# Designing an antibody against a Veillonella head decoration protein

The target is a head decoration protein from Veillonella, possibly a single domain of it. The binding site consists mostly of loops rich in acidic residues, bordered by strand and helix.

Target sequence: MAKYFNESELSYKTLLAGTQQPVVTDVVKITPGEYVLGTLLANDGSGNFAPVASADSALGAVLLQDTTADDKKVLVAYTGEFLISGVICSDKKGPSDALVEAAKSVNIYFRKQSNKEVK

Starting antibody Fv: VH: EVQLLESGGGLVQPGGSLRLSCAASGFTFETSTMSWVRQAPGKGLEWVSSISGLLGDTYYADSVKGRFTISRDNSKNTLYLQMNSLRAEDTAVYYCARLDGAPSPRRNNEPVWGQGTTVTVSS VL: QAVLTQPASLSASPGASASLTCTLRSGISVGSKYIYWYQQKPGSPPQYLLRYKSDSDKQQGSGVPSRFSGSKDASANAGILLISGLQSEDEADYYCMISHDSGRVFGGGTKLTVL

Backbone model:
């Protein structure tokens, strides 16, 4: 049986790598800016989330939407399993090994994208 | 290749209704904020409405609030604009667009416009 | 007061430069905004040119020649589209756009004539 993909249905799932870890979501305040789905975020100490650089040592959330500079509150995931190819840091790189390890302490796990054939 | 293709335009009487559709392909539609922009004959561009990707939050220009409803069907990669209580001043070419988006090394977020569909509201 | 103001028309010679302004209303700072620029030729939909927030946060559209560039003039509270080495195919309408009040706002457009 051939299996067809709908591109819109798959784009959300290309960020989530699995369901073994719960995805806990929230709407949070964000420092103004244009960010993309999968941007790694940390609380800036004033109650706003902001993107982290790839070499930073802490994070608190994964952005679940694209943003405009006018968006003040945005959807994030606090926890879950994410494809490493689907996340990005403020310096436009993937997370460093140090950031990957720091993420585990807040129940954020990064996985390599699987090579699964489309039927 | 990224494509947006509008349909559903036509001639309608004042007070009538019309539903526009926009078929999207070549990008991650589900996560993209999509917009309708209109251009009256000989006039500039006017933003009409937007809908966010995953949350589905909707936003409207004051000129269309209460009369127009934007929606999307992510399973069909299709954006819609339901236009009710149409007026002569709604006469325009209606464009489907992804108007903005930060660059991403992982996905094409570049702005893109459709070819437009013409709506004419007259007696 | 319009949120974005663009001059209605501008003329320049082939090979010269054109500086197209997009002035924000008092009370809205250009520094905090991403300025999007679109080109529209007669009978065609708009086409994306570039976006500019700062020199470290900008994007040239795919296939857009490097002679198109974005900047800002903070003292004039304006976004700037610079087109250098003008060619006849640059004759078009140019629109700026920002995100504002959870919506989008376009400028009135500038008709560039290359003579």
């Amino acid at each position: 049986m051939a299996k067809y993909f709908n591109e819109s249905e798959l784009s959300y799932k290309t960020l989530l790598a699995g369901t073994q870890q719960p995805v806990v979501t929230d709407v949070v305040k964000i420092t103004p800016g244009e960010y993309v789905l999968g941007t790694l975020l940390a609380n800036d100490g004033s109650g706003n989330f902001a993107p982290v650089a790839s070499a930073d040592s802490a994070l608190g959330a994964v952005l679940l939407q694209d943003t405009t500079a006018d968006d003040k509150k945005v959807l994030v995931a606090y926890t879950g399993e994410f494809l490493i190819s689907g996340v990005i840091c403020s310096d436009k790189k993937g997370p460093s090994d140090a950031l990957v390890e720091a993420a585990k302490s807040v129940n954020i796990y990064f996985r390599k994208q699987s090579n699964k054939e489309v039927k | 290749e990224v494509q947006l293709l509008e349909s559903g335009g036509g001639l309608v009487q004042p007070g009538g209704s019309l539903r526009l559709s926009c078929a999207a392909s070549g990008f991650t539609f589900e996560t993209s904020t999509m917009s309708w922009v209109r251009q009256a004959p000989g006039k500039g561009l006017e933003w009409v409405s937007s809908i966010s990707g995953l949350l589905g939050d909707t936003y409207y220009a004051d000129s269309v609030k209460g009369r127009f409803t934007i929606s999307r069907d992510n399973s069909k990669n299709t954006l819609y604009l339901q236009m009710n209580s149409l007026r002569a001043e709604d006469t325009a070419v209606y464009y489907c667009a992804r108007l903005d988006g930060a660059p991403s090394p992982r996905r094409n977020n570049e702005p893109v416009w459709g070819q437009g569909t013409t709506v004419t509201v007259s007696s | 007061q319009a949120v974005l103001t663009q001059p209605a028309s501008l003329s320049a010679s082939p090979g010269a430069s054109a500086s197209l302004t997009c002035t924000l209303r008092s009370g809205i700072s250009v520094g905090s905004k991403y300025i999007y620029w679109y080109q529209q030729k007669p009978g065609s939909p708009p086409q994306y040119l570039l976006r500019y927030k700062s020199d470290s946060d900008k994007q040239q559209g795919s296939g857009v020649p490097s002679r198109f560039s974005g900047s800002k003039d903070a003292s004039a509270n304006a976004g700037i589209l610079l087109i250098s080495g003008l060619q006849s195919e640059d004759e078009a309408d140019y629109y700026c756009m920002i995100s504002h009040d959870s919506g989008r706002v376009f400028g009135g457009g500038t008709k560039l004539t290359v003579l």

Numbering runs sequentially along each chain and follows no antibody convention. All structures and effects on binding are computational predictions, not measurements.

At the start, light-chain Tyr34, Tyr36 and Arg51 surround target Glu34, while heavy-chain Arg107 forms a salt bridge with target Asp66. Each trial is compared with the baseline, the best design so far.

## Trial 1: Heavy-chain Ala102 to Pro

Heavy-chain Ala102, in CDR-H3, rests against target Glu34. Proline is a predicted winner for binding and enters the baseline.

Its ring contacts target Glu34, Tyr35, Val36 and Asp66, although contacts with target Ser11 and Leu37 disappear elsewhere. Proline probably fills this surface better while stiffening the loop.

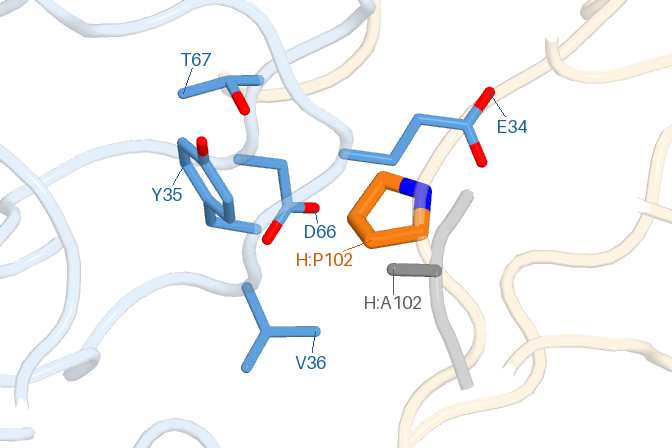
Heavy-chain Ala102 (gray) to Pro (orange), with target Glu34, Tyr35, Val36, Asp66 and Thr67 (blue). In every panel, a dashed line is a polar contact in that particular model; the description keeps to bonds found in a majority of the models.

## Trial 2: Heavy-chain Thr33 to Ser and Arg106 to Tyr; light-chain Ser102 to Gly

Heavy-chain Arg106, in CDR-H3, hydrogen-bonds to the backbone of target Ser85. Heavy-chain Thr33 grazes target Thr68, and light-chain Ser102 grazes target Asp70 and Lys72. The variant is predicted to bind more weakly than the baseline and is dropped.

The tyrosine bonds to the backbone of target Gly86 instead. Elsewhere, light-chain Arg104 loses its hydrogen bond to target Thr68, a possible cause of the decline.

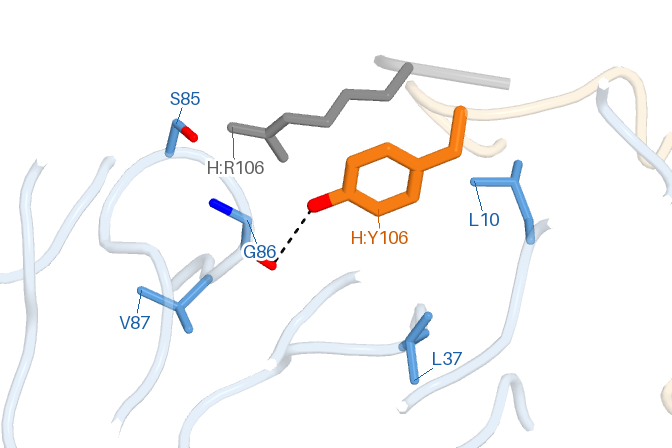
Heavy-chain Arg106 to Tyr, near target Leu37, Ser85 and Gly86.

## Trial 3: Heavy-chain Glu30 to Ser and Pro102 to Tyr; light-chain Tyr36 to Asn

Heavy-chain Glu30 brushes target Ser11, heavy-chain Pro102 lies along target Glu34 through Val36, and light-chain Tyr36 hydrogen-bonds to target Glu34. With these changes, predicted affinity falls sharply, and the baseline stands.

The variant cannot be placed reliably on the target. Crowding by the new tyrosine and the short reach of asparagine are both plausible causes.

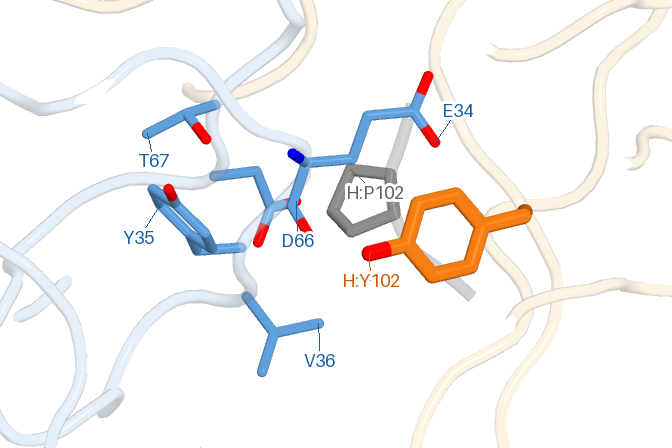
Heavy-chain Pro102 to Tyr, overlaid on the baseline pose beside target Glu34, Tyr35, Val36 and Asp66.

## Trial 4: Heavy-chain Ser32 to Lys

Heavy-chain Ser32, in CDR-H1, makes no lasting target contact. The computed outcome for lysine is about flat, so it is not kept.

The lysine only skims target Asp66, perhaps because heavy-chain Arg107 already pairs with that carboxylate.

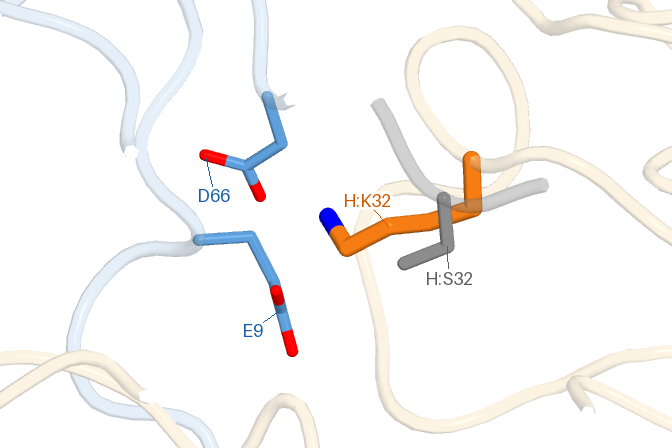
Heavy-chain Ser32 to Lys, with target Glu9 and Asp66.

## Trial 5: Heavy-chain Leu54 to His; light-chain Ser99 to Met

Heavy-chain Leu54, in CDR-H2, leans on target Tyr12, while light-chain Ser99, in CDR-L3, grazes target Ala69 and Asp70. The pair is a predicted loser by a wide margin and is discarded.

Histidine trades target Tyr12 for contact with Leu75 and a hydrogen bond to Ser11. Methionine presses against target Thr68 through Asp70 and may crowd light-chain Arg104, whose bond to that threonine disappears.

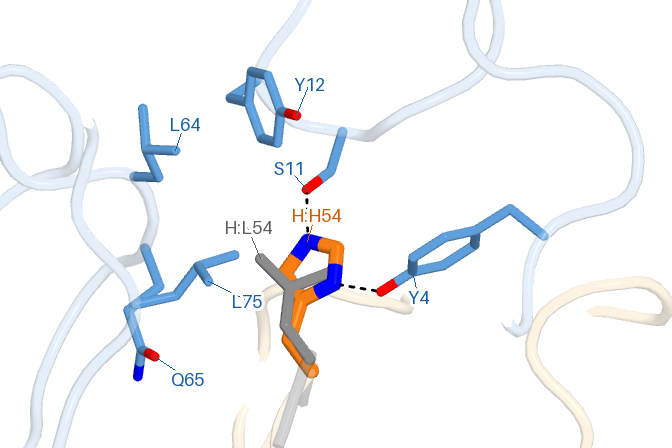
Heavy-chain Leu54 to His, near target Ser11, Tyr12 and Leu75.

## Trial 6: Heavy-chain Leu54 to Val, Asp100 to Thr and Ser104 to Thr

Heavy-chain Leu54 contacts target Tyr12. In CDR-H3, Asp100 sits against target Thr68 near Glu34, and the loop's Ser104 brushes target Val36. The variant is predicted to be a far weaker binder, so the baseline stays.

No dependable binding geometry emerges. All three replacements are beta-branched and might distort their loops, but none can be singled out.

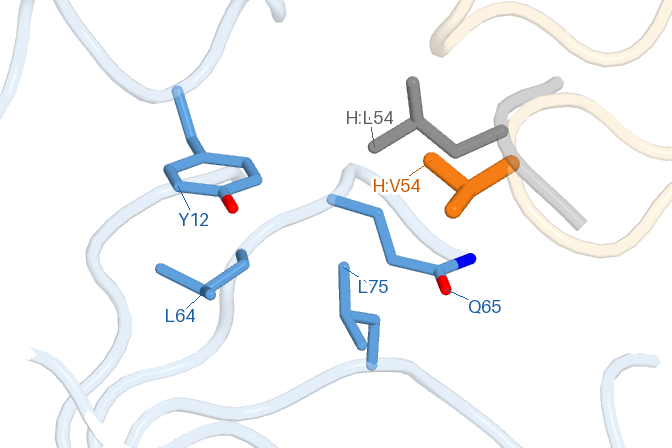
Heavy-chain Leu54 to Val, with target Tyr12, Leu64, Gln65 and Leu75.

## Trial 7: Heavy-chain Pro102 to Glu and Arg106 to Ala

Heavy-chain Pro102 touches both Glu34 and Asp66 of the target, while heavy-chain Arg106 reaches target Ser85 and Gly86. Modelled affinity drops steeply with these changes, and neither is kept.

The complex is too uncertain to show contacts. Glutamate would probably be repelled by the two acids, and alanine cannot supply arginine's side-chain hydrogen bond.

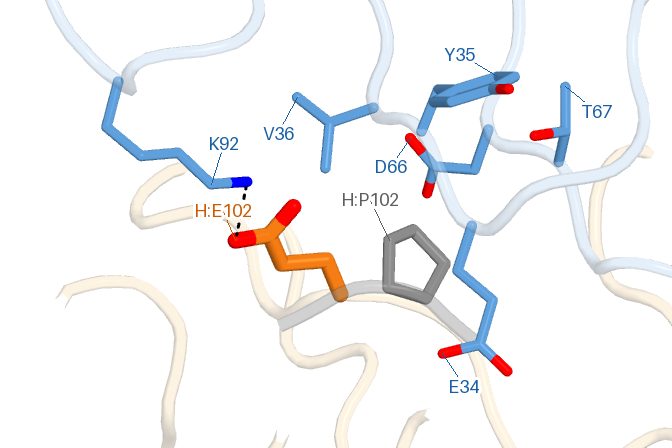
Heavy-chain Pro102 to Glu, near target Glu34, Val36 and Asp66.

## Trial 8: Heavy-chain Glu30 to Asn; light-chain Arg51 to Val and Arg104 to Ser

Heavy-chain Glu30 grazes target Ser11. Light-chain Arg51, in the framework, forms a salt bridge with target Glu34, and light-chain Arg104 engages target Thr68 and Asp70. The computed effect on binding is negative, and the baseline remains.

Asparagine still only grazes target Ser11, neither valine nor serine holds a contact, and the antibody shifts. Losing two salt bridges is the likeliest cost.

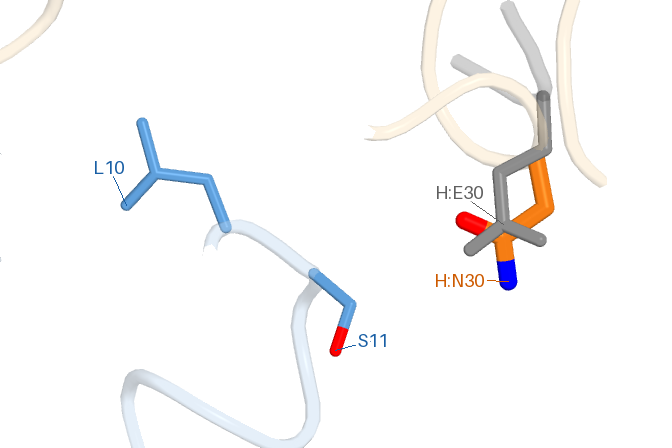
Heavy-chain Glu30 to Asn, beside target Leu10 and Ser11.

## Trial 9: Heavy-chain Asp100 to Ala

Heavy-chain Asp100 rests on target Thr68, close to the like charge of target Glu34. Alanine is a heavy loser for predicted binding and is set aside.

It makes only faint contact with either residue, and light-chain Arg104 loses its bond to target Thr68. The aspartate's structural role apparently outweighs any repulsion.

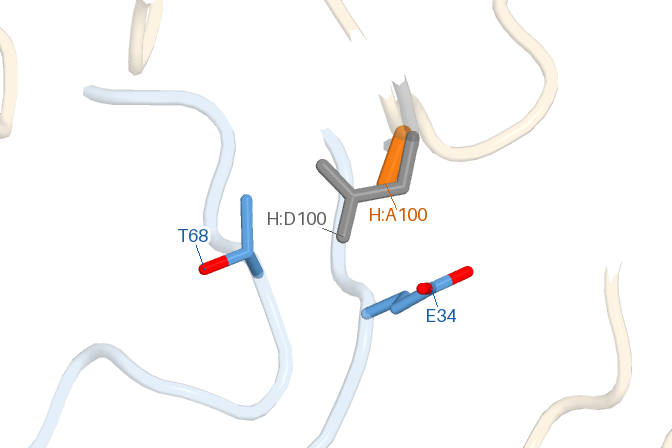
Heavy-chain Asp100 to Ala, with target Glu34 and Thr68.

## Trial 10: Heavy-chain Gly101 to Thr and Pro102 to Ile

Heavy-chain Gly101 skims target Glu34, Thr67 and Thr68, and the adjacent proline covers target Tyr35 and Val36. The variant is expected to bind far more weakly than the baseline and is dropped.

Its position on the target is unresolved. Two branched side chains may be too much for this close-fitting stretch of CDR-H3.

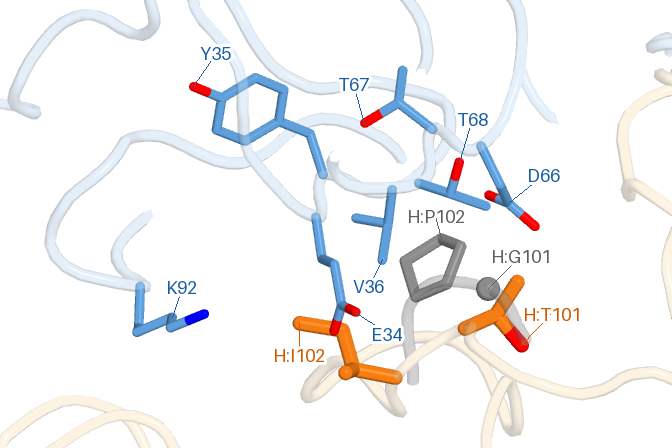
Heavy-chain Gly101 to Thr and Pro102 to Ile, near target Glu34 through Val36 and Asp66 through Thr68.

## Trial 11: Heavy-chain Thr28 to His; light-chain Tyr34 to Asn and Ser102 to Tyr

Light-chain Tyr34, in CDR-L1, covers target Gly33, Glu34 and Ala69 and bonds to the glutamate's backbone. Heavy-chain Thr28 contacts target Leu10, and light-chain Ser102 brushes target Asp70 and Lys72. Predicted affinity falls sharply, leaving the baseline unchanged.

Histidine bonds to the backbone of target Leu10 and the new tyrosine meets target Lys72, but asparagine scarcely reaches target Glu34. The peripheral gains probably cannot replace the lost central ring.

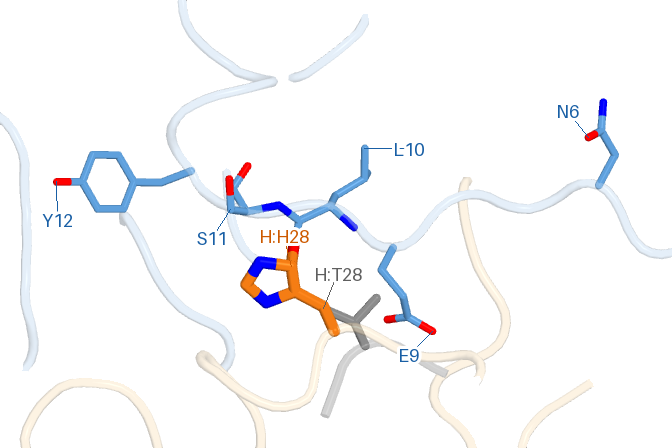
Heavy-chain Thr28 to His, near target Leu10 and Ser11.

## Trial 12: Light-chain Arg104 to Tyr

Light-chain Arg104, in CDR-L3, hydrogen-bonds to target Thr68 and forms a salt bridge with target Asp70. The computed outcome is strongly negative, so arginine stays.

No reliable complex is predicted. Tyrosine lacks arginine's charge and flexibility, which this acidic loop seems to need.

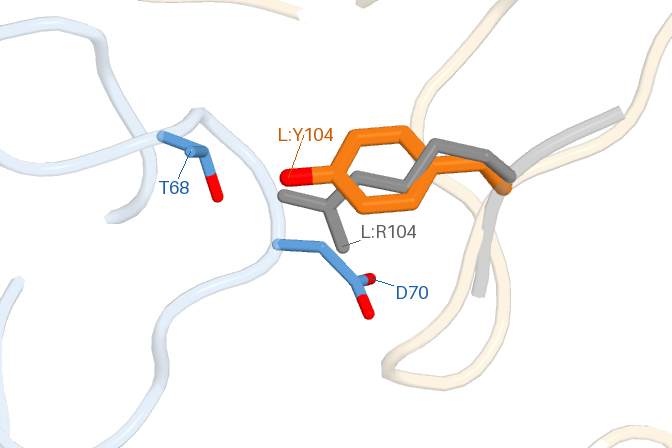
Light-chain Arg104 to Tyr, with target Thr68 and Asp70.

## Trial 13: Heavy-chain Gly53 to Ala and Leu54 to Met; light-chain Ser99 to Ala

Heavy-chain Gly53 has no stable contact, heavy-chain Leu54 touches target Tyr12, and light-chain Ser99 grazes target Ala69 and Asp70. The combination is a predicted winner and becomes the baseline.

Heavy-chain Ala53 meets target Gln65, and the flexible methionine spans target Tyr12, Gln65 and Leu75. Heavy-chain Thr31 gains a backbone-to-backbone hydrogen bond with target Asp66, while light-chain Ala99 adds no contact. Fuller CDR-H2 packing probably helps, although no change is tested alone.

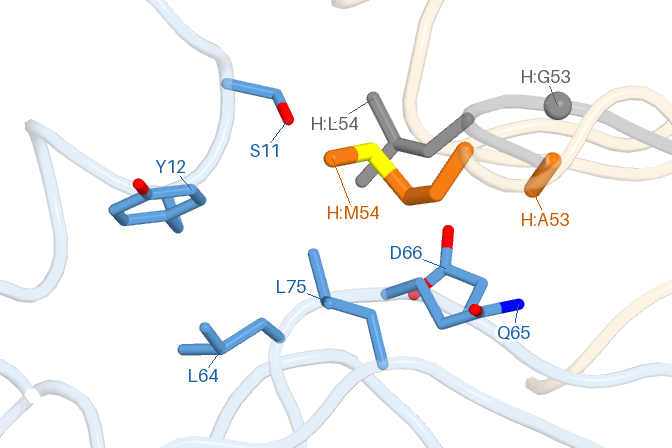
Heavy-chain Gly53 to Ala and Leu54 to Met, near target Tyr12, Gln65 and Leu75.

## Trial 14: Heavy-chain Ser32 to Lys and Arg107 to Glu

Heavy-chain Ser32 now brushes target Asp66, while heavy-chain Arg107 pairs with that acid and touches target Leu37. With both changes, predicted affinity rises, and both are carried forward.

Lysine takes over the salt bridge, glutamate makes no lasting contact, and heavy-chain Pro105 settles against target Val36. Lysine alone is neutral in trial 4, so removing arginine may free its partner, though the baselines also differ.

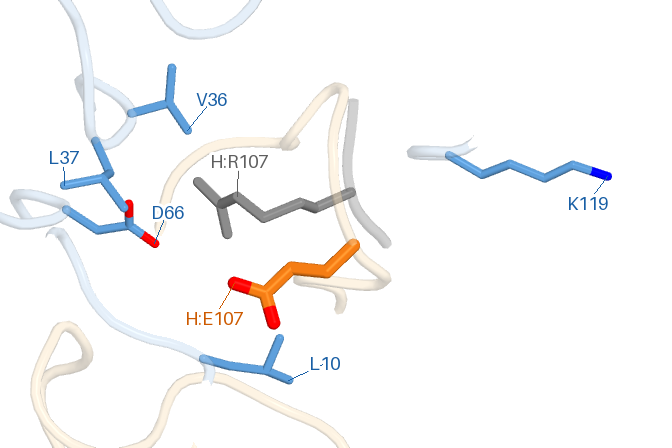
Heavy-chain Arg107 to Glu, near target Val36, Leu37 and Asp66.

## Trial 15: Light-chain Arg104 to Asn

In this baseline, light-chain Arg104 hydrogen-bonds to target Thr68. The asparagine variant is predicted to bind far more weakly and is not kept.

Asparagine holds no target contact, probably because it is too short and uncharged.

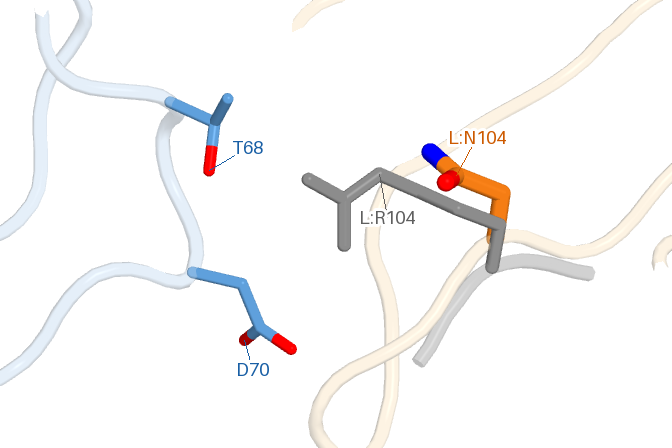
Light-chain Arg104 to Asn, with target Thr68 and Asp70.

## The resulting design

The best design comes from trial 14. It carries heavy-chain Lys32, Ala53, Met54, Pro102 and Glu107, plus light-chain Ala99. Its interface is confidently modelled, and its predicted binding is far better than at the start.

Final sequence: VH: EVQLLESGGGLVQPGGSLRLSCAASGFTFETKTMSWVRQAPGKGLEWVSSISAMLGDTYYADSVKGRFTISRDNSKNTLYLQMNSLRAEDTAVYYCARLDGPPSPRENNEPVWGQGTTVTVSS VL: QAVLTQPASLSASPGASASLTCTLRSGISVGSKYIYWYQQKPGSPPQYLLRYKSDSDKQQGSGVPSRFSGSKDASANAGILLISGLQSEDEADYYCMIAHDSGRVFGGGTKLTVL

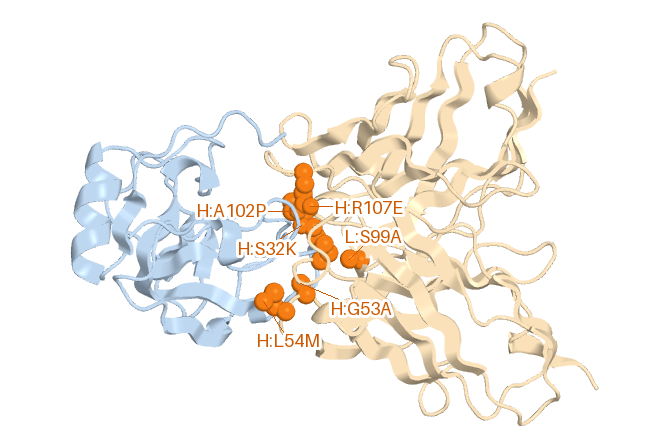
The final complex, with the target pale blue, the binder pale orange and changed side chains as orange spheres.

## What this target wants

The predictions favor a partner for each of the target's central acids. Target Glu34 takes light-chain Tyr34, Tyr36 and Arg51. Target Asp66 takes a positive side chain, best supplied here by heavy-chain Lys32 in combination with Glu107. The target loop bearing Thr68 and Asp70 wants the long, positive light-chain Arg104, and every variant replacing it fares worse.

They also favor close packing: compact proline at heavy-chain 102, and alanine with flexible methionine at heavy-chain 53 and 54.

They disfavor trimming heavy-chain Asp100 to alanine, despite its acidic neighbor. On the less direct evidence of combined changes, they also disfavor bulky or acidic residues at heavy-chain 102, a large residue at light-chain 99, and shortening the light-chain side chains around target Glu34.